# Side-chain edits at the interface between a minibinder and Cas5d

The target was the CRISPR pre-crRNA endoribonuclease Cas5d from Thermus thermophilus.

Target sequence: MARLKVKVWGEYACFSRPEFKVERVSYPVPTPSAARGLLEAIFWKPEFRYEVRRIGVLRLGTPFALLRNEVGNRMGAKPFFVEDARQQRTSLVLKDVAYLVEADMVLRPHATDPLPKYLEQFERRLKKGQYHHTPYLGTREFPAYFSPPDGEVPDGGLNLDLGPMLFDLAFVEDPGRPELTFKRPGRGEVQGYALPLFFHARIREGWLEVPAEKYQELYRLEEGHAKGA

Starting minibinder sequence: MKITYEELKKIVEESGGFENYVEMITYFIKFIRSLKEAGEELSQEEITEYYKMFFKIWIEFQARRQ

Predicted starting complex, target first:
């Protein structure tokens, strides 16, 4: 295993809590899921996965509220006035943020190429600022910038209890609950559902440590070791 | 602004403070909703200032737990 390190930053971020349906409400730092998404936006292949180990806070940012109008009705479904369909949506975001993301790249069992091949590809893209799709800070409207770190150190005085935080979504194969369609290596498309996993998050000396055991829980749910109907 | 930072801090202290971020932000959302239900028309700037107030209070309570 090898530790990847990336600096990410942006003008706005919203690492949405899944519990709020009306407002968008950010956690104060990236979730492990959001951090994984940033790495995958740079480089990803089905032969490996990222395991986020810790997230360093370089700039916590400033609280900022955005009010945006949304059209609540689909065009053409019923006659309506556009003004009647408009509603404001509050987004509780963070301005001027920066983080360090540290992760391991872990080969999946079906991989036939050695880990250094994928690591070299990632590092090349990181150094050149190249990506697979535009990285973002929690929501697609907030682009993320990234680079190799250059000696940055998180705020050692930052110690915060965040409480329950989204870790990631487990995509569980279950023909009896065909809520989503997703891919499995060697099997193509399958059906099942998404299950959010949570952990108690704390920042200690500027770092959020990601519990490694949550990845084992995630893999057990997604791999479905039980043979059954 | 209907409430000052010091008034809000005192109310939060009397309620036992915020144990963590999730508790603080949940309280903040309820606070904003209650103002709207009372008929307040809140601007983006006003909501931002309240958000900053709650965030600062949470940070201060975290510092006391050192």
């Amino acid at each position: 295993m090898a530790r990847l390190k990336v600096k990410v930053w942006g003008e706005y971020a919203c690492f949405s809590r899944p519990e709020f349906k009306v407002e968008r409400v950010s956690y104060p730092v990236p979730t492990p899921s959001a951090a994984r998404g940033l790495l995958e936006a740079i480089f990803w292949k089905p032969e490996f996965r990222y395991e986020v180990r810790r997230i360093g806070v370089l700039r916590l940012g400033t609280p900022f509220a955005l009010l945006r109008n949304e059209v609540g009705n689909r065009m053409g479904a019923k006659p309506f006035f556009v003004e009647d369909a408009r509603q404001q949506r509050t987004s509780l975001v963070l301005k001027d943020v920066a983080y360090l993301v540290e992760a391991d790249m872990v080969l999946r069992p079906h991989a036939t190429d050695p880990l250094p091949k994928y690591l070299e590809q990632f590092e090349r893209r990181l150094k050149k600022g190249q990506y697979h799709h535009t990285p973002y800070l929690g929501t697609r409207e907030f682009p993320a910038y990234f680079s190799p770190p250059d000696g940055e150190v998180p705020d050692g005085g930052l110690n915060l209890d965040l409480g329950p935080m989204l870790f990631d979504l487990a995509f569980v194969e279950d023909p009896g609950r065909p809520e989503l369609t997703f891919k499995r290596p060697g099997r193509g498309e399958v059906q099942g559902y998404a299950l959010p996993l949570f952990f108690h998050a704390r920042i200690r000396e500027g770092w959020l440590e990601v519990p490694a055991e949550k990845y084992q829980e995630l893999y057990r749910l997604e791999e479905g070791h039980a043979k059954g109907a | 602004m209907k409430i000052t930072y010091e008034e809000l801090k005192k109310i939060v202290e009397e309620s036992g403070g915020f144990e963590n971020y999730v508790e603080m932000i949940t309280y903040f959302i309820k606070f904003i909703r209650s103002l709207k239900e009372a008929g307040e028309e809140l601007s983006q700037e006003e909501i931002t200032e309240y958000y900053k107030m709650f965030f600062k209070i949470w940070i201060e309570f975290q510092a006391r737990r050192q």

All complexes were modelled, and all binding outcomes were predicted from them rather than measured.

## The strand at target L67 and the binder loops

For the first mutant, Q44E+W58Y, predicted affinity stayed about as it was. On binder helix 3, E44 kept the glutamine's packing against target A65, L66 and L67 and its hydrogen bond to the L67 backbone. Binder Y58 remained against target L160 but exchanged the tryptophan's contact with target L162 for a hydrogen bond to the target D161 backbone. The starting design remained the incumbent.

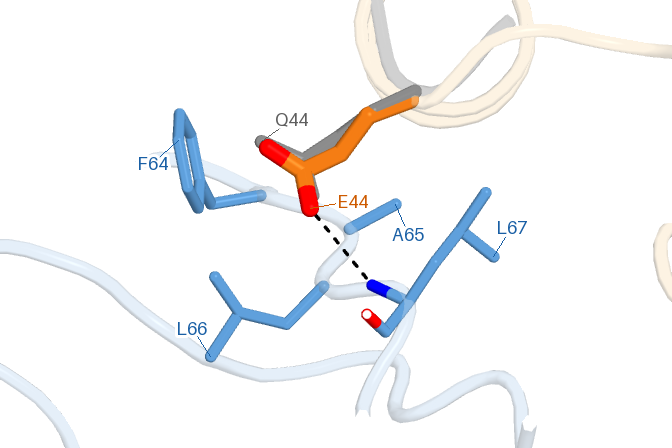
Q44E beside target F64, A65, L66 and L67, with the old side chain in gray, the new one in orange and target residues in blue. The close-ups each come from a single predicted structure, whose polar contacts are dashed; some don't hold up in repeat predictions, and the text doesn't count them.

Given K36R+Q44E, the binder was predicted to bind worse, though with some doubt. On helix 2, R36 formed a hydrogen bond to target T90, which the lysine had only grazed, while binder E44 again preserved the glutamine's contacts. These local contacts did not explain the probable loss.

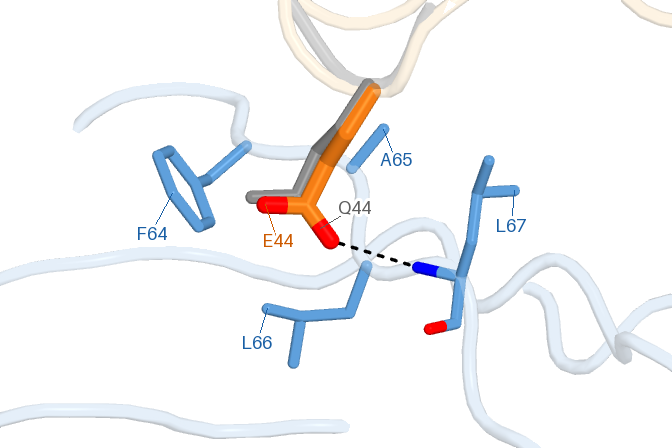
Q44E against target residues F64 to L67.

The expectation for E19D was essentially unchanged binding. This binder loop residue hardly reached target D161 as either glutamate or aspartate, so shortening it while keeping its charge presumably mattered little.

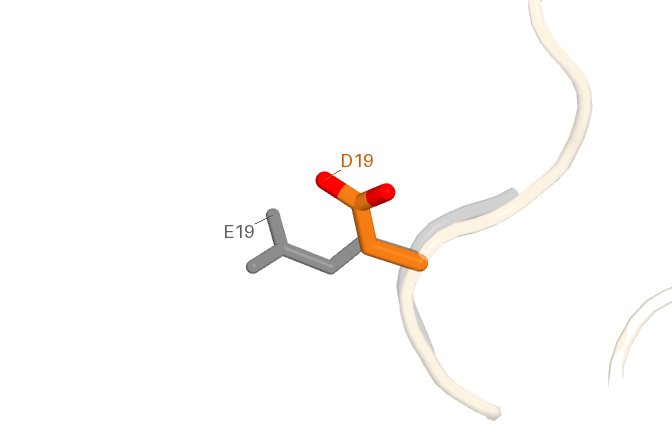
E19D, with no target residue near enough to be drawn.

In the case of L42Y+Q66S, computed affinity was much like the incumbent's. Binder L42 had brushed target L67, and binder Q66 had brushed target N159. Neither replacement made a lasting contact, but these loop positions apparently had little to lose.

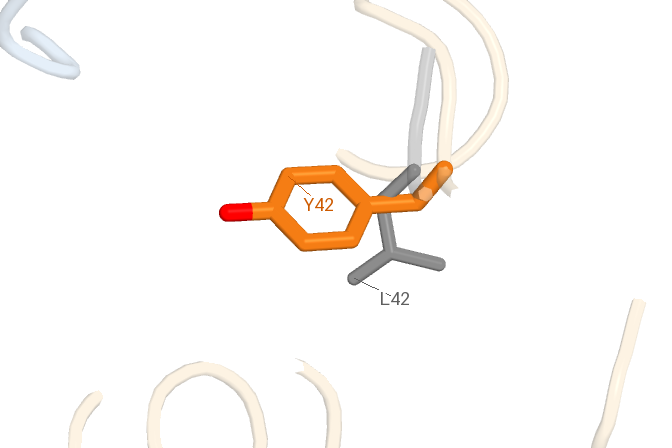
L42Y, with no target residue within drawing distance.

## The backbone near target D161 and P63

With Y21M, the binder was expected to bind worse. On helix 2, Y21 had lain against target Y27, P28 and L162, hydrogen-bonded to the target S26 backbone and paired its own backbone with that of target D161. Methionine contacted only target R17 and P28, and neighbouring binder N20 lost its hold on target D161 to G163. The aromatic ring thus seemed to help seat this end of the helix against the target strand.

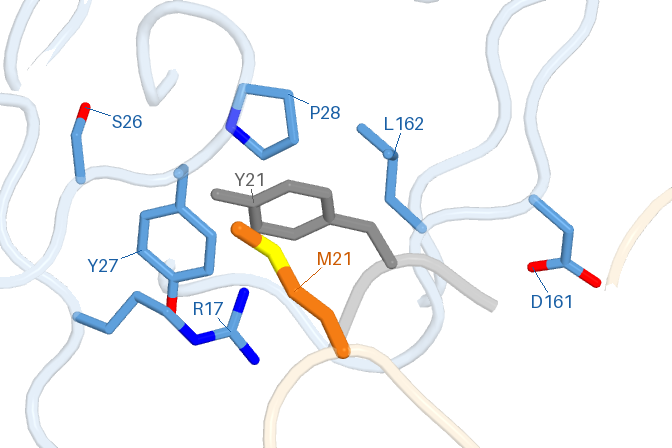
Y21M among target R17, S26, Y27, P28, D161 and L162.

The prediction was that T26E+K52Q left binding about unchanged. Binder position 26 stayed at the fringe, near target R17. On helix 3, Q52 kept the lysine's contact with target P63, added a hydrogen bond to its backbone and reached target T62. Those gains may have been offset on helix 2, where V22 and I25 lost contact with target R17.

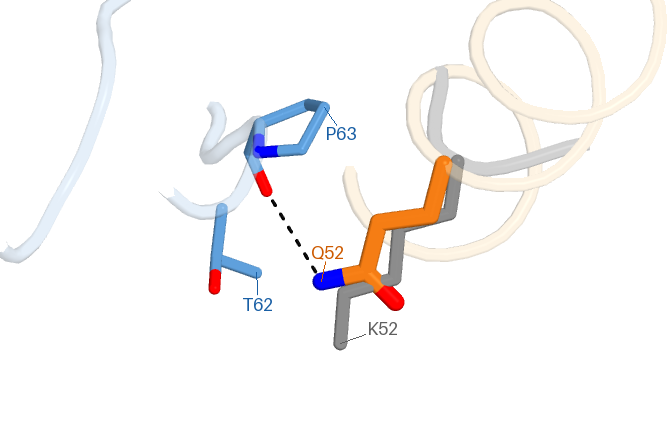
K52Q beside target T62 and P63.

For W58M+Q62T, modelled affinity fell sharply. Binder M58 scarcely reached target L160, whereas tryptophan had covered both L160 and L162. Binder T62 still met target L160 but lacked the glutamine's hydrogen bond to the target D161 backbone. Losing both aromatic bulk and polar reach plausibly loosened helix 3 from this strand, although the mutant did not separate the two effects.

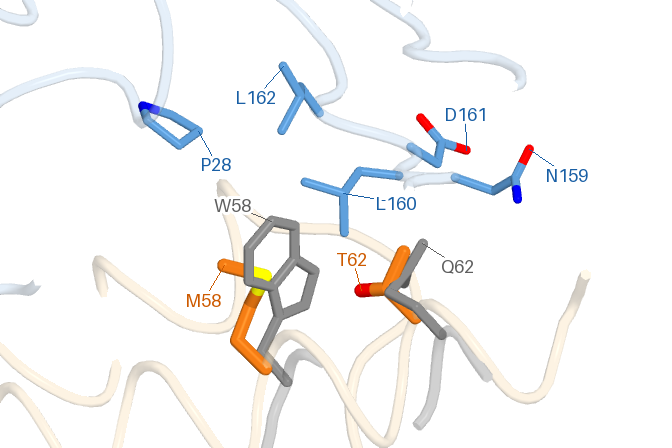
W58M+Q62T near target P28 and N159 to L162.

## Helix 2 against target L92 and R17

Given F28L+Q44E, the binder was predicted to bind slightly better, and this mutant became the incumbent. Binder L28 rested on target L92 as phenylalanine had, and E44 kept the existing contacts. Elsewhere, binder I29 reached target E23 and binder K36 hydrogen-bonded to target T90. The smaller leucine may have let helix 2 settle, but both contacts had also appeared in mutants that brought no gain, and neither edit could be credited alone.

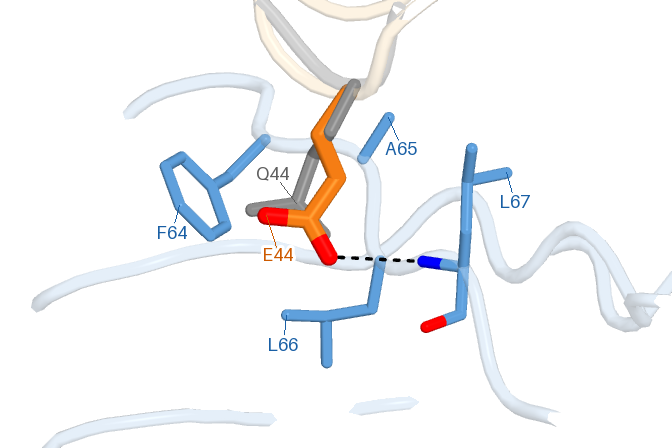
Q44E alongside target F64, A65, L66 and L67.

V22H was expected to strengthen binding and was carried forward. Histidine retained the valine's main-chain hydrogen bond with target L162 and its contact with target P164, though not with G163. Where valine had simply lain against target R17, histidine formed a hydrogen bond to it. A ring nitrogen able to accept such a bond may have suited the arginine better than a purely nonpolar group.

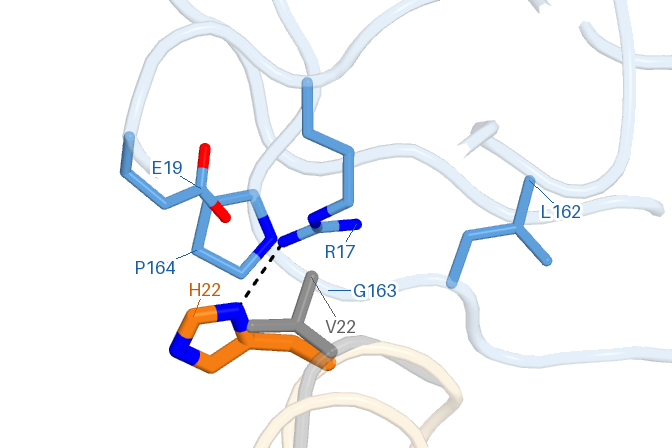
V22H among target R17, E19, L162, G163 and P164.

## Helix 3 and the surface around target P63

As for Y51W, it weakened predicted affinity. Binder Y51 had nestled among target P63, F64 and L92 while hydrogen-bonding to the target V93 backbone. Tryptophan touched target V93 and L94 but gave up that bond and the F64 contact. The larger ring apparently could not substitute for a well-placed hydroxyl.

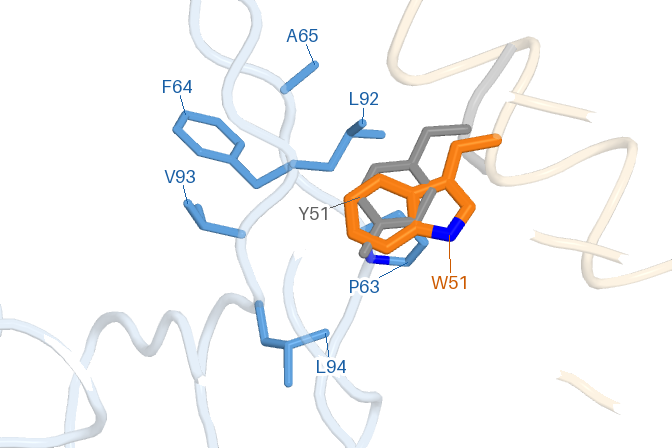
Y51W between target P63 to A65 and L92 to L94.

With K52Q+W58Y, the binder was expected to bind better, and the mutant replaced the incumbent. Binder Q52 added a hydrogen bond to the target P63 backbone, and binder Y58 traded contact with target L162 for a bond to the target D161 backbone. The gain came although binder Y21 lost its bond to target S26, and binder H22 its bond to target R17. Each edit had earlier belonged to a neutral pair, suggesting that their value depended on the accompanying residues.

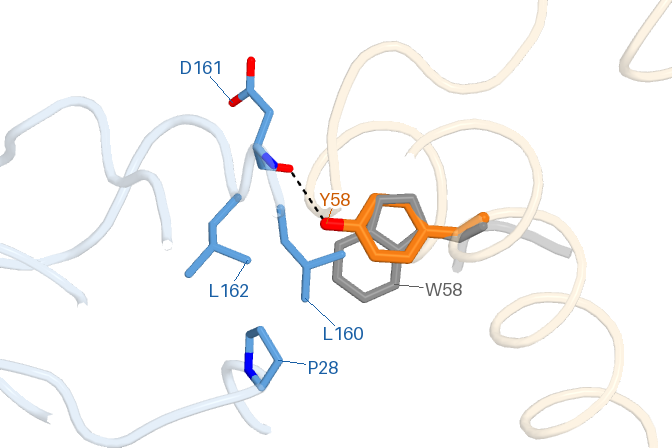
W58Y beside target P28, L160, D161 and L162.

The prediction for F55V was little change in binding, and the incumbent stood. Valine kept the phenylalanine's contact with target P63 but no longer reached target L60, which suggested that the L60 contact was dispensable.

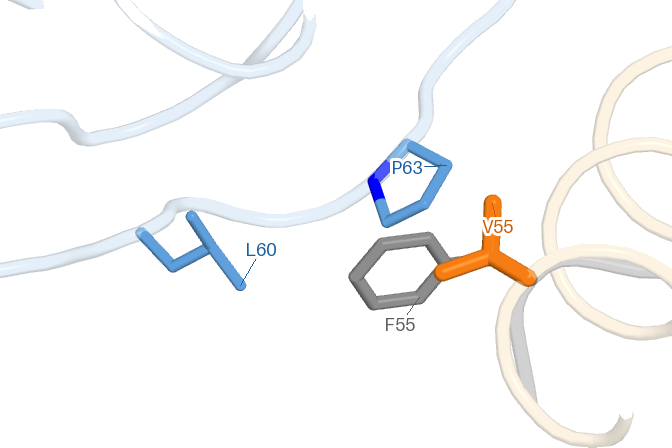
F55V near target L60 and P63.

For I25W+Y51L, computed affinity was far weaker, and the binder could not be placed reliably on the target. In the incumbent, I25 had fitted against target R17 and V25, and Y51 had bonded to the target V93 backbone. Tryptophan may have crowded the first site, and leucine had no hydroxyl for the second, but neither explanation could be checked against a dependable structure.

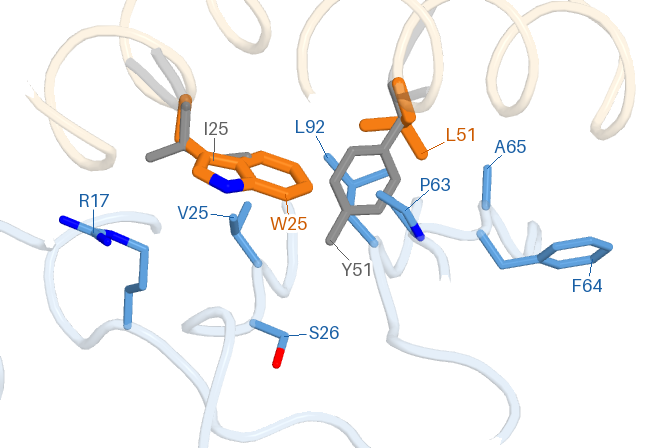
I25W+Y51L with target R17, V25, S26, P63, F64, A65 and L92.

## The strand from target N159 to L162

Given Y58W+Q66N, the binder was predicted to bind worse. Binder W58 recovered contact with target L162 at the cost of the bond to the target D161 backbone. The shorter binder N66 only skimmed target N159, against which Q66 had come to rest in the incumbent. This mutant alone could not apportion the loss.

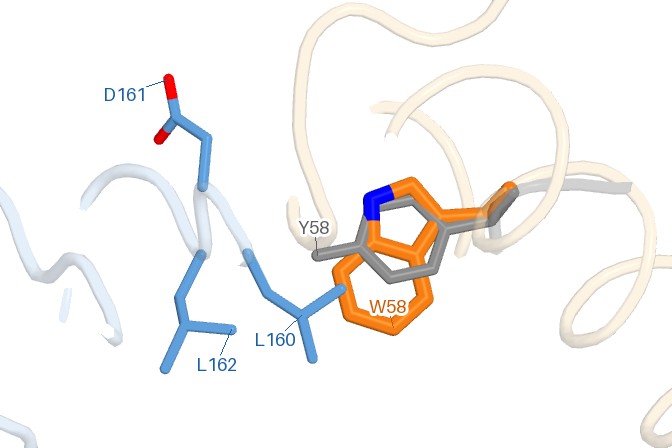
Y58W against target L160, D161 and L162.

The expectation was that Q62V weakened binding. Valine still touched target L160, but its side chain could not reproduce the glutamine's hydrogen bond to the target D161 backbone. Threonine had lost the same bond earlier, so binder position 62 appeared to need length as well as polarity.

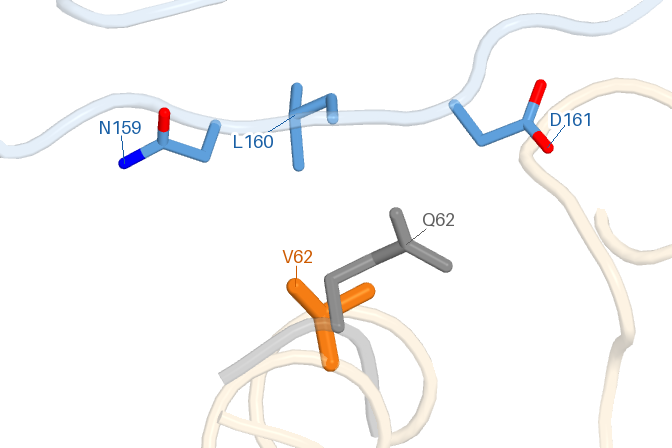
Q62V beside target N159, L160 and D161.

Taken alone, Y58W lowered predicted affinity. Tryptophan again exchanged the target D161 backbone bond for contact with target L162, and restored bonds from binder Y21 to target S26 and binder H22 to target R17 did not compensate. This reversion isolated a benefit of tyrosine in the incumbent, plausibly owed to its hydroxyl.

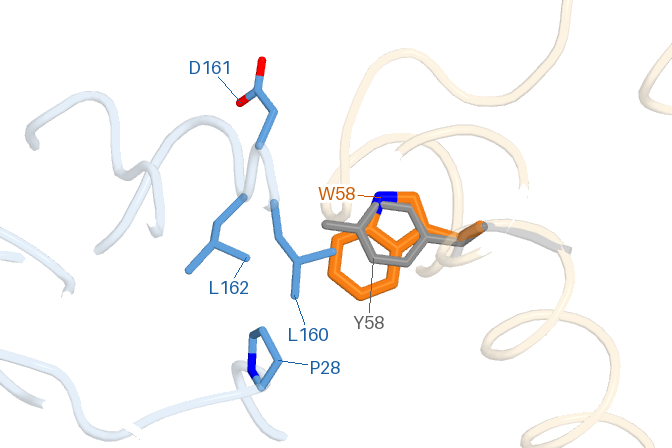
Y58W near target P28, L160, D161 and L162.

With Y21W+Q66Y, the binder was expected to bind worse. Binder W21 preserved the tyrosine's contacts with target P28 and L162 and its backbone pairing with target D161. Binder Y66 failed to hold target N159, and binder I59 left target L160, although binder R65 gained a salt bridge to target D161. The contacts did not establish which edit was responsible.

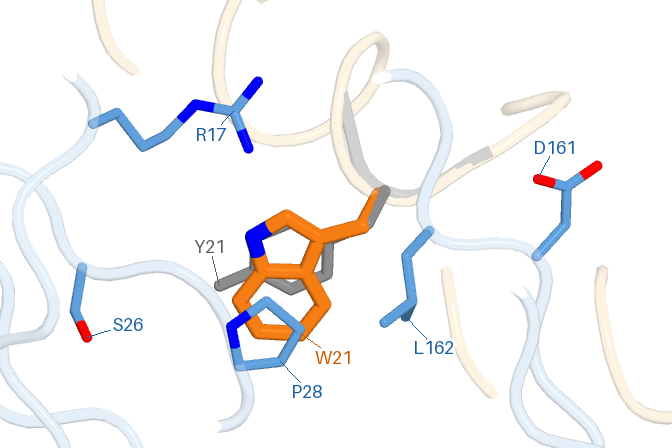
Y21W among target R17, S26, P28, D161 and L162.

## The interface as a whole

The best design carried V22H+F28L+Q44E+K52Q+W58Y and was predicted to bind far better than the starting design.

Final sequence: MKITYEELKKIVEESGGFENYHEMITYLIKFIRSLKEAGEELSEEEITEYYQMFFKIYIEFQARRQ

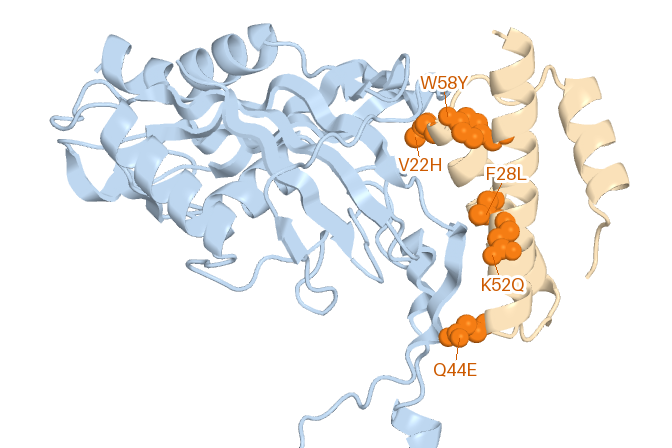
The final complex, with the target in pale blue, the binder in pale orange and side chains that differ from the start as orange spheres.

The predictions favored a binder that covered the target's nonpolar strand residues while hydrogen-bonding to the backbone beside them. On helix 3, this meant tyrosine at 51 for target V93, and tyrosine at 58 with glutamine at 62 for target D161. Binder E44, T48 and Q52 extended the pattern to target L67, A65 and P63, though their separate contributions were not isolated.

On helix 2, the models favored tyrosine at 21 against target P28 and L162, and histidine at 22 near target R17 and P164. The best design also had aliphatic residues at 25, 28 and 29 over target V25 and L92, and an untested salt bridge from binder R33 to target E23. Binder positions 19, 42 and 55 tolerated the replacements tried.

The predictions disfavored methionine at binder position 21, valine at 62, and tryptophan at 51 or, in the final context, at 58. The largest predicted losses came from W58M+Q62T and I25W+Y51L. Extra bulk was generally a poor exchange for a polar group that reached the target backbone.